The target is the BRCT domain of DNA ligase from Idiomarina loihiensis. The site lies on a helix and its neighbouring loops and strands, where charged and hydrophobic side chains mix with exposed backbone.

The target sequence is: VQSDRLSGNTYVITGTLSTMTRDEAKSALEALGAKVASSVSKKTTALVAGENAGSKLTKAQSLGLDILDENALAELLSD

The binder is an antibody Fv that starts as: VH: QVQLVESGPGRVKPSQTLSLTCTVSGDSITSIGLNWNWIRQPAGKELEWIGRIDSIETAYYNPSLKSRVTISVDRSKNEFSLTLNSVTAADTAVYFCGRNRRYPPGEYWGQGTLVTVSS VL: AIQMTQSPSTLSASVGDRVTITCRASQDVEGLLAWYQQKPGKAPKLLIYDADTLRSGVPTRFSGSGSGTEFTLTISSLQPDDFASYYCQQLMIPSTFGRGTKVEIK

Modelled complex:
């Protein structure tokens, strides 16, 4: 863990990212103190959605969760 | 402490556009996990959710209002806004802005501002 | 959109009474249900979130229960400060409120 900046936050990653792998995105978020979960719940802070995001995107939208595209993820990680 | 304050005209003529602004202090409008809501309540009537905007500026609207409503963010002023087109007397209500957090749950409301639609 | 049917519309009660208000959702809301108290001229105040979790600072005489589509707000012993209107809200998108319950002095 490199920072606590995202401590207390939980993310789910779905779909295919173009500039990094899901494992790289997971590692980057965890380095900032976040948790990365495999399934969407009401406790999820945001869903990171790449191309061809499936049922996890539908679930996240119905729960009203924040949806981050790859640009938003990059912005989150750089801060 | 988080504070939300609604501002805008108290009266709007029929067929014109209602515009309101919510000024946010004690929090950043861009914080991940926070959602910024507009809710209204006609006098003596039920609360109605108008819509919300999230930290990446994705907006969701009540289907009954969707054709007339826009919610937007001004990051530089730490504000979010409501625009409702083509108003009628049925749009007369107290308008509240609000902040919601999904996890951990938390909620703040402004005090509300009355908007009257009349000639 | 998910419709919320709240009952009763009006409830007359005395100080000390146990008060029960119900909301039924037209479909499963995943426990994303909040209860609010509103007094005239004021913004609603959050009492209960996630169906059954009491907000910090809210008196323990308030409790929430339910899951799926049926939810209940209970005031175990009504106090003078509790005469107000109460609303449920489901927080899936698009969000909807119940029509409210006015709790009046008997």
């Amino acid at each position: 863990v490199q920072s606590d900046r995202l401590s207390g936050n939980t993310y789910v990653i779905t779909g295919t990212l173009s500039t990094m792998t899901r494992d790289e995105a997971k590692s980057a978020l965890e380095a900032l103190g976040a948790k990365v979960a495999s399934s969407v719940s009401k406790k999820t802070t945001a869903l990171v959605a790449g191309e061809n995001a499936g049922s996890k995107l539908t679930k996240a939208q119905s729960l009203g969760l924040d949806i981050l595209d790859e640009n938003a993820l990059a912005e989150l990680l750089s801060d | 402490q988080v504070q939300l304050v609604e501002s805008g005209p108290g009266r709007v003529k029929p067929s014109q556009t209602l515009s309101l602004t919510c000024t946010v202090s004690g929090d950043s409008i861009t914080s991940i996990g926070l959602n910024w809501n507009w809710i209204r309540q006609p006098a003596g009537k039920e609360l109605e959710w108008i819509g919300r905007i999230d930290s990446i500026e994705t907006a969701y609207y009540n289907p009954s209002l969707k054709s007339r409503v826009t919610i937007s963010v001004d990051r530089s002023k730490n504000e979010f806004s409501l625009t409702l087109n083509s108003v009628t007397a049925a749009d007369t209500a107290v308008y509240f802005c609000g902040r919601n957090r999904r996890y951990p749950p938390g909620e703040y409301w402004g005090q509300g501002t009355l908007v009257t639609v009349s000639s | 959109a998910i419709q919320m049917t709240q009952s009763p519309s009006t409830l007359s009660a005395s100080v000390g009474d146990r008060v029960t208000i119900t909301c039924r959702a037209s479909q499963d809301v995943e426990g994303l249900l909040a209860w609010y108290q509103q007094k005239p001229g004021k913004a609603p105040k959050l009492l209960i979130y996630d169906a059954d979790t009491l907000r910090s600072g809210v008196p323990t005489r308030f409790s929430g229960s339910g899951s799926g589509t049926e939810f209940t707000l209970t005031i175990s012993s009504l106090q003078p400060d509790d005469f107000a209107s109460y609303y449920c809200q489901q927080l899936m998108i698009p969000s909807t409120f119940g029509r409210g319950t006015k709790v009046e002095i008997k």

Numbering runs sequentially along each chain, not by an antibody scheme. All structures and binding outcomes here are computer predictions, not measurements. Each trial makes swaps in the template, the best design so far.

What follows from heavy-chain Asp54→Tyr + light-chain Leu32→Ser + light-chain Asp50→Lys? Asp54 in CDR-H2 sits near the target's like-charged Asp66, Leu32 in CDR-L1 lies against target Lys42 and Leu63, and Asp50 in CDR-L2 has no lasting contact.

Predicted binding is reduced, and the model cannot place the variant reliably. Losing leucine's hydrophobic surface or adding positive charge near target Lys42 could be responsible, but the swaps cannot be separated.

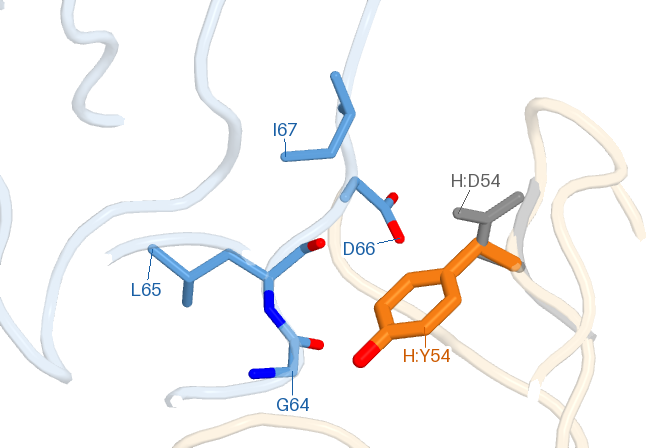
Heavy-chain Asp54→Tyr is overlaid on the template's pose near target Asp66, with the old side chain gray, the new one orange and target residues blue. Each close-up shows one of several predicted models, with close polar atoms joined by dashes; the text goes by what most predictions agree on, which may be fewer bonds.

How does the template respond to heavy-chain Ile32→Leu + heavy-chain Asp54→Asn + light-chain Met92→Leu? Ile32 in CDR-H1 rests on target Leu68 and Leu76, Asp54 faces target Asp66, and Met92 in CDR-L3 grazes target Ser62 and Leu63.

Predicted binding is essentially unchanged, so the template stays. Leu32 keeps the same partners, Asn54 hydrogen-bonds to Asp66, and Leu92 meets Leu63. Removing an apparent charge repulsion brings no net benefit in this combination.

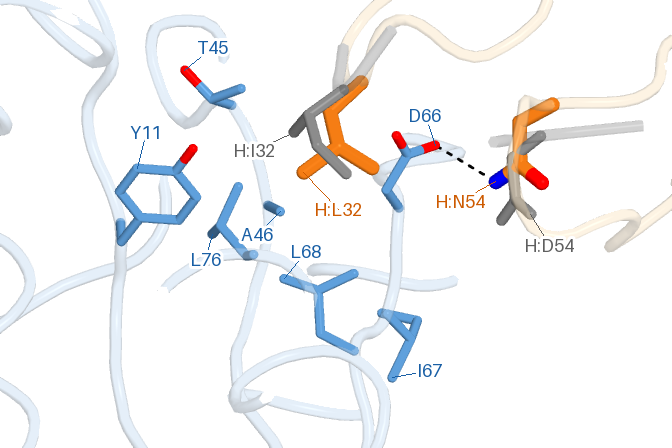
Heavy-chain Ile32→Leu + Asp54→Asn are shown with target Asp66, Leu68 and Leu76.

What about heavy-chain Ile32→Pro + Gly33→Glu + Tyr103→Arg? Besides Ile32's contacts with the target leucines, Gly33 in CDR-H1 hydrogen-bonds through its backbone to target Asp66, and Tyr103 in CDR-H3 leans on target Lys43.

Predicted affinity stays about level, and nothing is kept. Pro32 meets target Glu75 and Leu76, Glu33 hydrogen-bonds to target Tyr11, and Arg103 bonds to the backbone of target Lys42 and Lys43. These gains may be offset, since light-chain Glu30 loses its salt bridge to target Lys59 and light-chain Leu32 leaves Lys42.

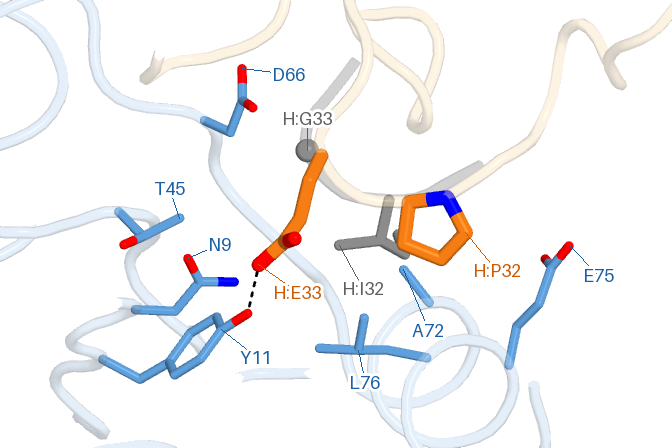
Heavy-chain Ile32→Pro + Gly33→Glu appear near target Tyr11, Glu75 and Leu76, with the old binder overlaid on the new pose.

How does heavy-chain Gly33→Tyr + Tyr60→Arg + Tyr103→Leu fare? Gly33 bonds to target Asp66, Tyr60 in CDR-H2 brushes target Ile67, and Tyr103 covers target Lys43.

Predicted affinity is lower, with no dependable pose. A ring replacing glycine might disturb the backbone bond, though either tyrosine's removal could also matter.

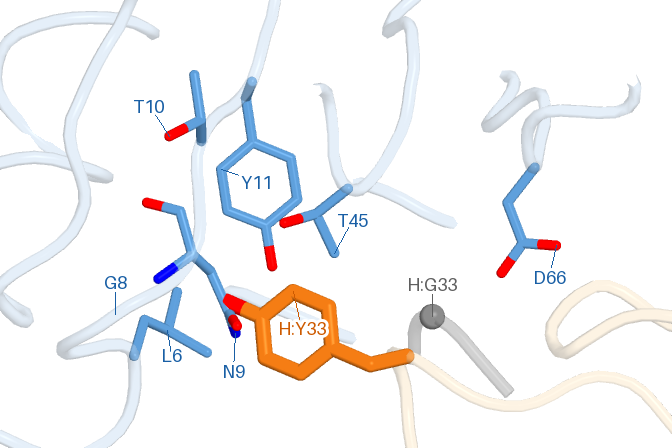
Heavy-chain Gly33→Tyr is overlaid on the template's pose near target Tyr11, Thr45 and Asp66.

What comes of heavy-chain Ile32→Thr + heavy-chain Arg102→Trp + light-chain Met92→Leu? Arg102 in CDR-H3 touches target Lys42 and Leu65 and hydrogen-bonds to the target's Leu63 backbone. Ile32 still contacts target Leu68 and Leu76, while Met92 skims target Ser62 and Leu63.

The model finds no convincing pose, and predicted binding is reduced. Leu92 was tolerated earlier, so suspicion falls on the bulky tryptophan or the smaller, more polar threonine.

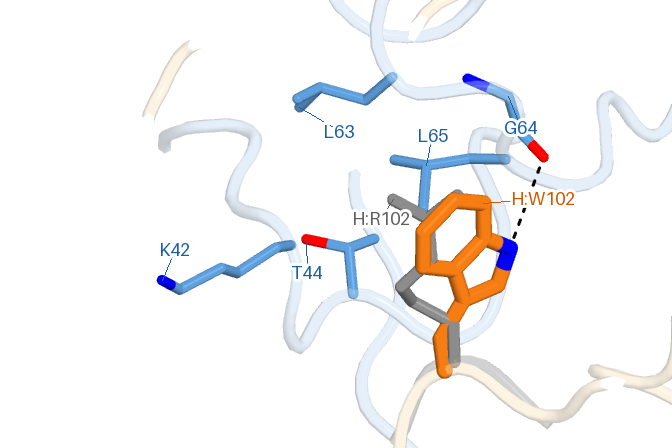
Heavy-chain Arg102→Trp is shown beside target Lys42, Leu63 and Leu65.

What happens with heavy-chain Ser31→Thr + heavy-chain Ser55→Ala + light-chain Ile93→Gln? Neither serine, in CDR-H1 and CDR-H2 respectively, touches the target consistently. Ile93 in CDR-L3 makes a backbone-to-backbone hydrogen bond with target Ser62 and lies against target Gly64.

Predicted binding is greatly improved, and this becomes the template. Thr31 stays out of contact, Ala55 just reaches target Asp66, and Gln93 preserves isoleucine's interactions, while light-chain Leu32 leaves target Leu63. These contacts do not explain so large a gain, and no single swap can claim it.

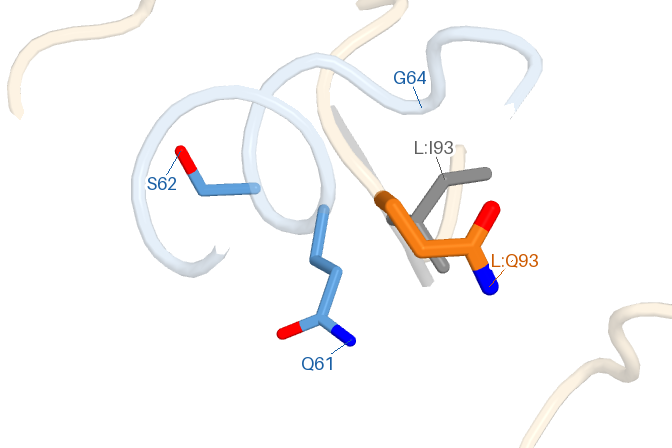
Light-chain Ile93→Gln is shown with target Gln61, Ser62 and Gly64.

What does heavy-chain Arg102→Leu do alone? In this template, the arginine hydrogen-bonds to the backbone of target Leu63.

Predicted affinity is higher, and the swap is carried forward. Leu102 only lightly touches target Lys42, Leu63 and Leu65, but light-chain Asp50 gains a salt bridge to Lys42 and heavy-chain Tyr60 settles on target Gly64. Removing a positive charge beside Lys42 may let that lysine pair with the aspartate. Leucine is also more compact than the tryptophan tried earlier.

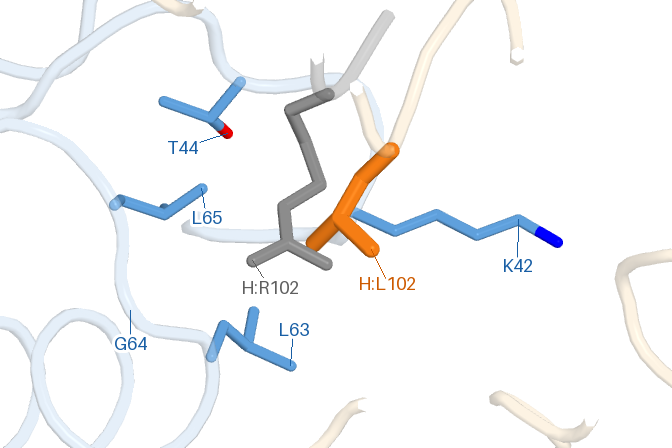
Heavy-chain Arg102→Leu is shown among target Lys42, Leu63 and Leu65.

Where does heavy-chain Tyr103→Gln + light-chain Glu30→Trp + light-chain Leu32→Glu lead? Tyr103 rests on target Lys43, Glu30 in CDR-L1 forms a salt bridge with target Lys59, and Leu32 lies along target Lys42.

Predicted binding is sharply reduced, and no reliable pose emerges. The swaps replace a partner of each of these lysines, so their combined loss is a plausible cause.

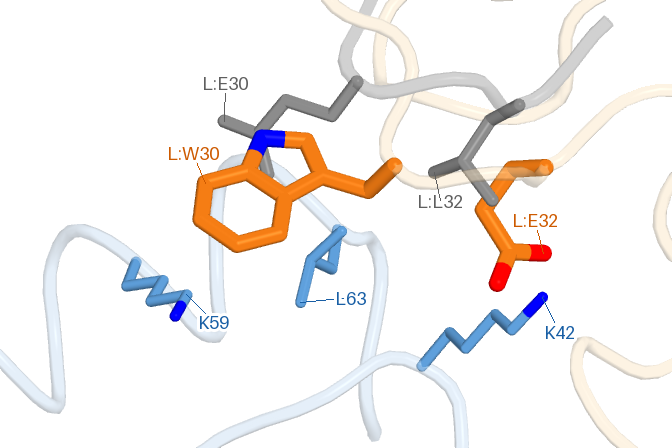
Light-chain Glu30→Trp + Leu32→Glu are shown near target Lys42, Lys59 and Leu63.

What if heavy-chain Ala55→Ser restores the original residue? The alanine makes only glancing contact with target Asp66.

Predicted affinity is lower, so alanine stays. Ser55 hydrogen-bonds to Asp66 and heavy-chain Ile32 gains contact with target Leu68, but heavy-chain Tyr60 leaves target Gly64. The new bond may not repay the cost of stripping water from polar groups. This suggests that Ala55 contributed to the earlier large gain.

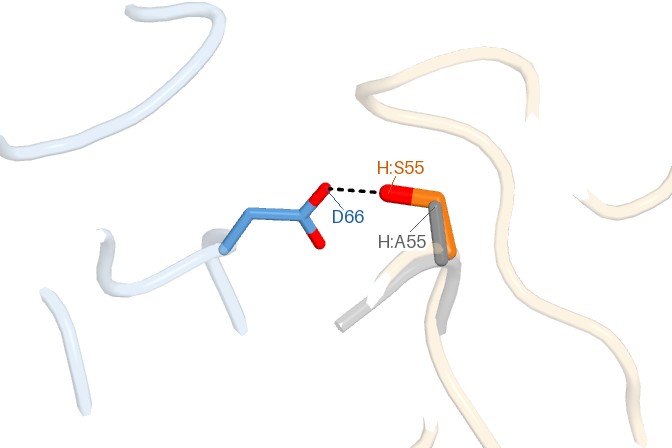
Heavy-chain Ala55→Ser is shown next to target Asp66.

What is the effect of heavy-chain Gly33→Arg? The glycine's backbone hydrogen-bonds to target Asp66.

Predicted affinity is far lower. The pose shifts, Arg33 finds no stable partner, heavy-chain Ile32 loses its contact with Asp66, and heavy-chain Tyr60 leaves target Gly64. Glycine probably allows a close backbone approach. Glutamate was tolerated here alongside other swaps, but it found a different partner in target Tyr11.

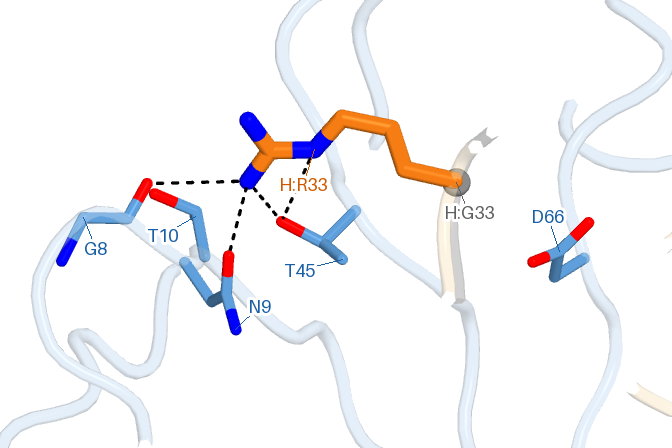
Heavy-chain Gly33→Arg is shown near target Asn9, Thr45 and Asp66.

How does heavy-chain Arg52→Tyr compare? This CDR-H2 arginine lies against target Gly64 and hydrogen-bonds to its backbone.

Predicted binding is reduced. Tyr52 keeps the hydrogen bond but not the packing. Arginine's flexibility, or its positive charge in this acidic neighbourhood, may suit the site better than a rigid ring.

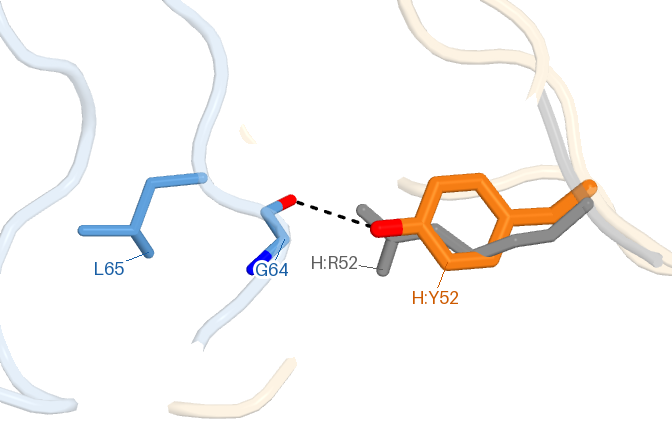
Heavy-chain Arg52→Tyr is shown with target Gly64 and Leu65.

What does heavy-chain Ile32→Leu do by itself? The isoleucine now rests against target Asp66.

Predicted binding is about unchanged, and the template stands. Leucine makes the same contact, suggesting that the branching of this hydrophobic side chain matters little.

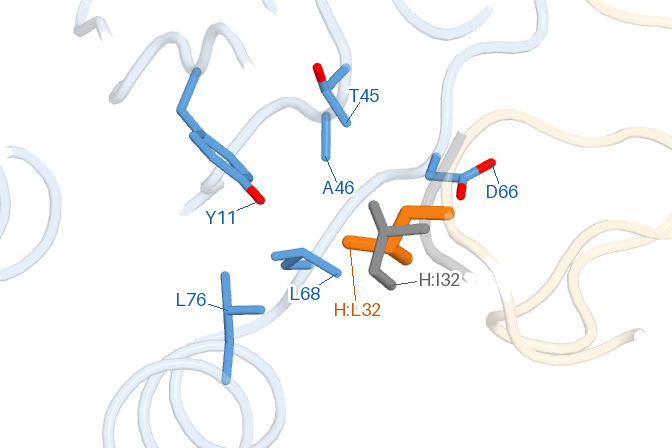
Heavy-chain Ile32→Leu is shown near target Asp66, Leu68 and Leu76.

What results from heavy-chain Asp54→Asn + Ala55→Ser + Ile56→Ser, all in CDR-H2? Asp54 presses against target Asp66, Ala55 grazes it, and Ile56 contacts target Leu68.

Predicted affinity is lower. Yet Asn54 and Ser55 both hydrogen-bond to Asp66, Asn54 also bonds to the target backbone at Gly64 and Leu65, and Ser56 to that of Ile67. Ser55 was unfavorable alone and may be again, and extra hydrogen bonds need not outweigh the cost of burying polar groups.

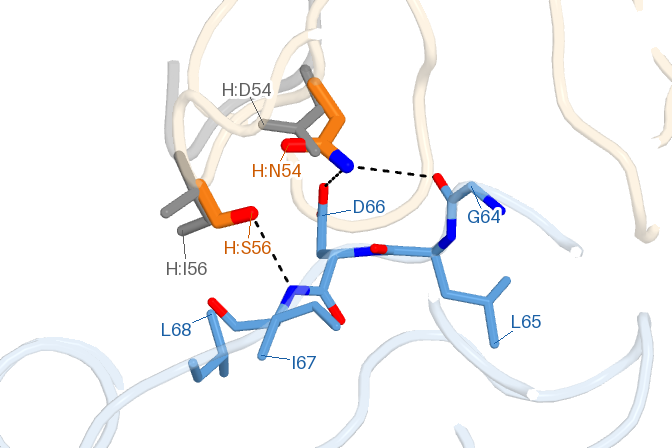
Heavy-chain Ile56→Ser + Asp54→Asn are shown along target Gly64 to Leu68.

What follows from heavy-chain Tyr60→Phe? The tyrosine lies against target Gly64.

There is no real change in predicted binding, and tyrosine is retained. Phe60 holds the same contact, although light-chain Met92 slips off target Ser62. The ring seems to matter more than the hydroxyl in this template.

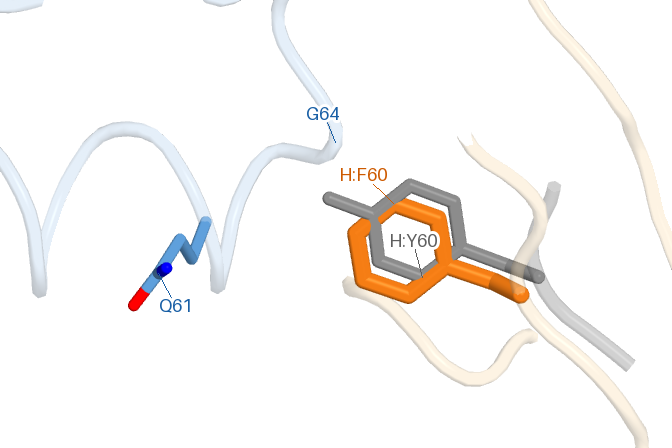
Heavy-chain Tyr60→Phe is shown with target Gln61 and Gly64.

How does the template take heavy-chain Ile32→Leu + Asn35→Gln + Ile56→Thr? Ile32 contacts target Asp66, Asn35 in CDR-H1 just reaches target Gly64 and Asp66, and Ile56 rests on target Leu68.

Predicted binding is improved, and all three swaps are kept. Leu32 spans Asp66 and Leu68, Gln35 hydrogen-bonds to the Gly64 backbone, and Thr56 lies against Asp66. Heavy-chain Tyr60 gains contact with target Gln61, while heavy-chain Arg52 stops packing against Gly64. Since Leu32 alone was neutral, the gain probably involves glutamine's longer reach, Thr56 or the combination.

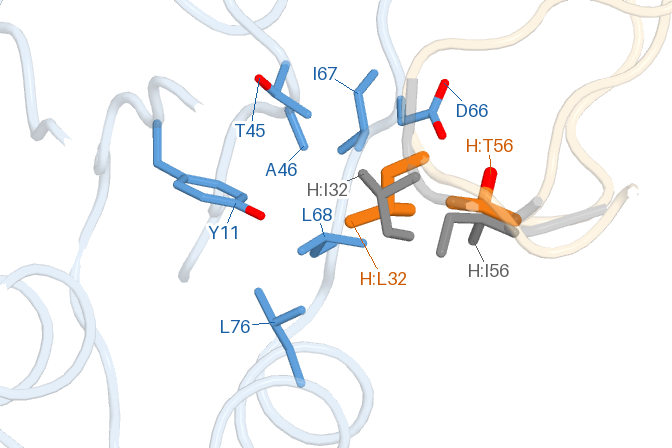
Heavy-chain Ile32→Leu + Ile56→Thr are shown near target Asp66, Ile67 and Leu68.

This is the best design, with a confidently modelled interface and far higher predicted affinity than the start. It carries heavy-chain Ser31→Thr + Ile32→Leu + Asn35→Gln + Ser55→Ala + Ile56→Thr + Arg102→Leu, together with light-chain Ile93→Gln.

Its sequence is: VH: QVQLVESGPGRVKPSQTLSLTCTVSGDSITTLGLQWNWIRQPAGKELEWIGRIDATETAYYNPSLKSRVTISVDRSKNEFSLTLNSVTAADTAVYFCGRNRLYPPGEYWGQGTLVTVSS VL: AIQMTQSPSTLSASVGDRVTITCRASQDVEGLLAWYQQKPGKAPKLLIYDADTLRSGVPTRFSGSGSGTEFTLTISSLQPDDFASYYCQQLMQPSTFGRGTKVEIK

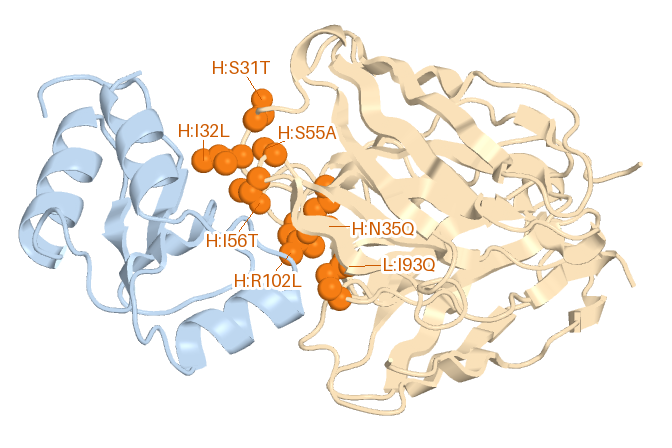
The final complex shows the target in pale blue, the binder in pale orange and the side chains that differ from the start as orange spheres.

The predictions favor a binder that follows the target's exposed backbone from Gln61 to Gly64. Heavy-chain Gln35 and Arg52 hydrogen-bond to Gly64, an aromatic ring at heavy-chain 60 lies against it, and the backbone of light-chain 93 pairs with Ser62. Around target Asp66 and Leu68, they favor glycine at heavy-chain 33, alanine at 55 and an aliphatic side chain at 32.

For the target's lysines, the predictions favor acidic partners and nonpolar cover: light-chain Glu30 for Lys59, light-chain Asp50 and Leu32 with heavy-chain Leu102 for Lys42, and heavy-chain Tyr103 for Lys43. Of these, only Leu102 was tested alone. They disfavor arginine at heavy-chain 33 or 102, tyrosine at 52, serine at 55, and replacing the lysines' partners all at once. Extra hydrogen bonds to target Asp66 do not in themselves raise predicted affinity.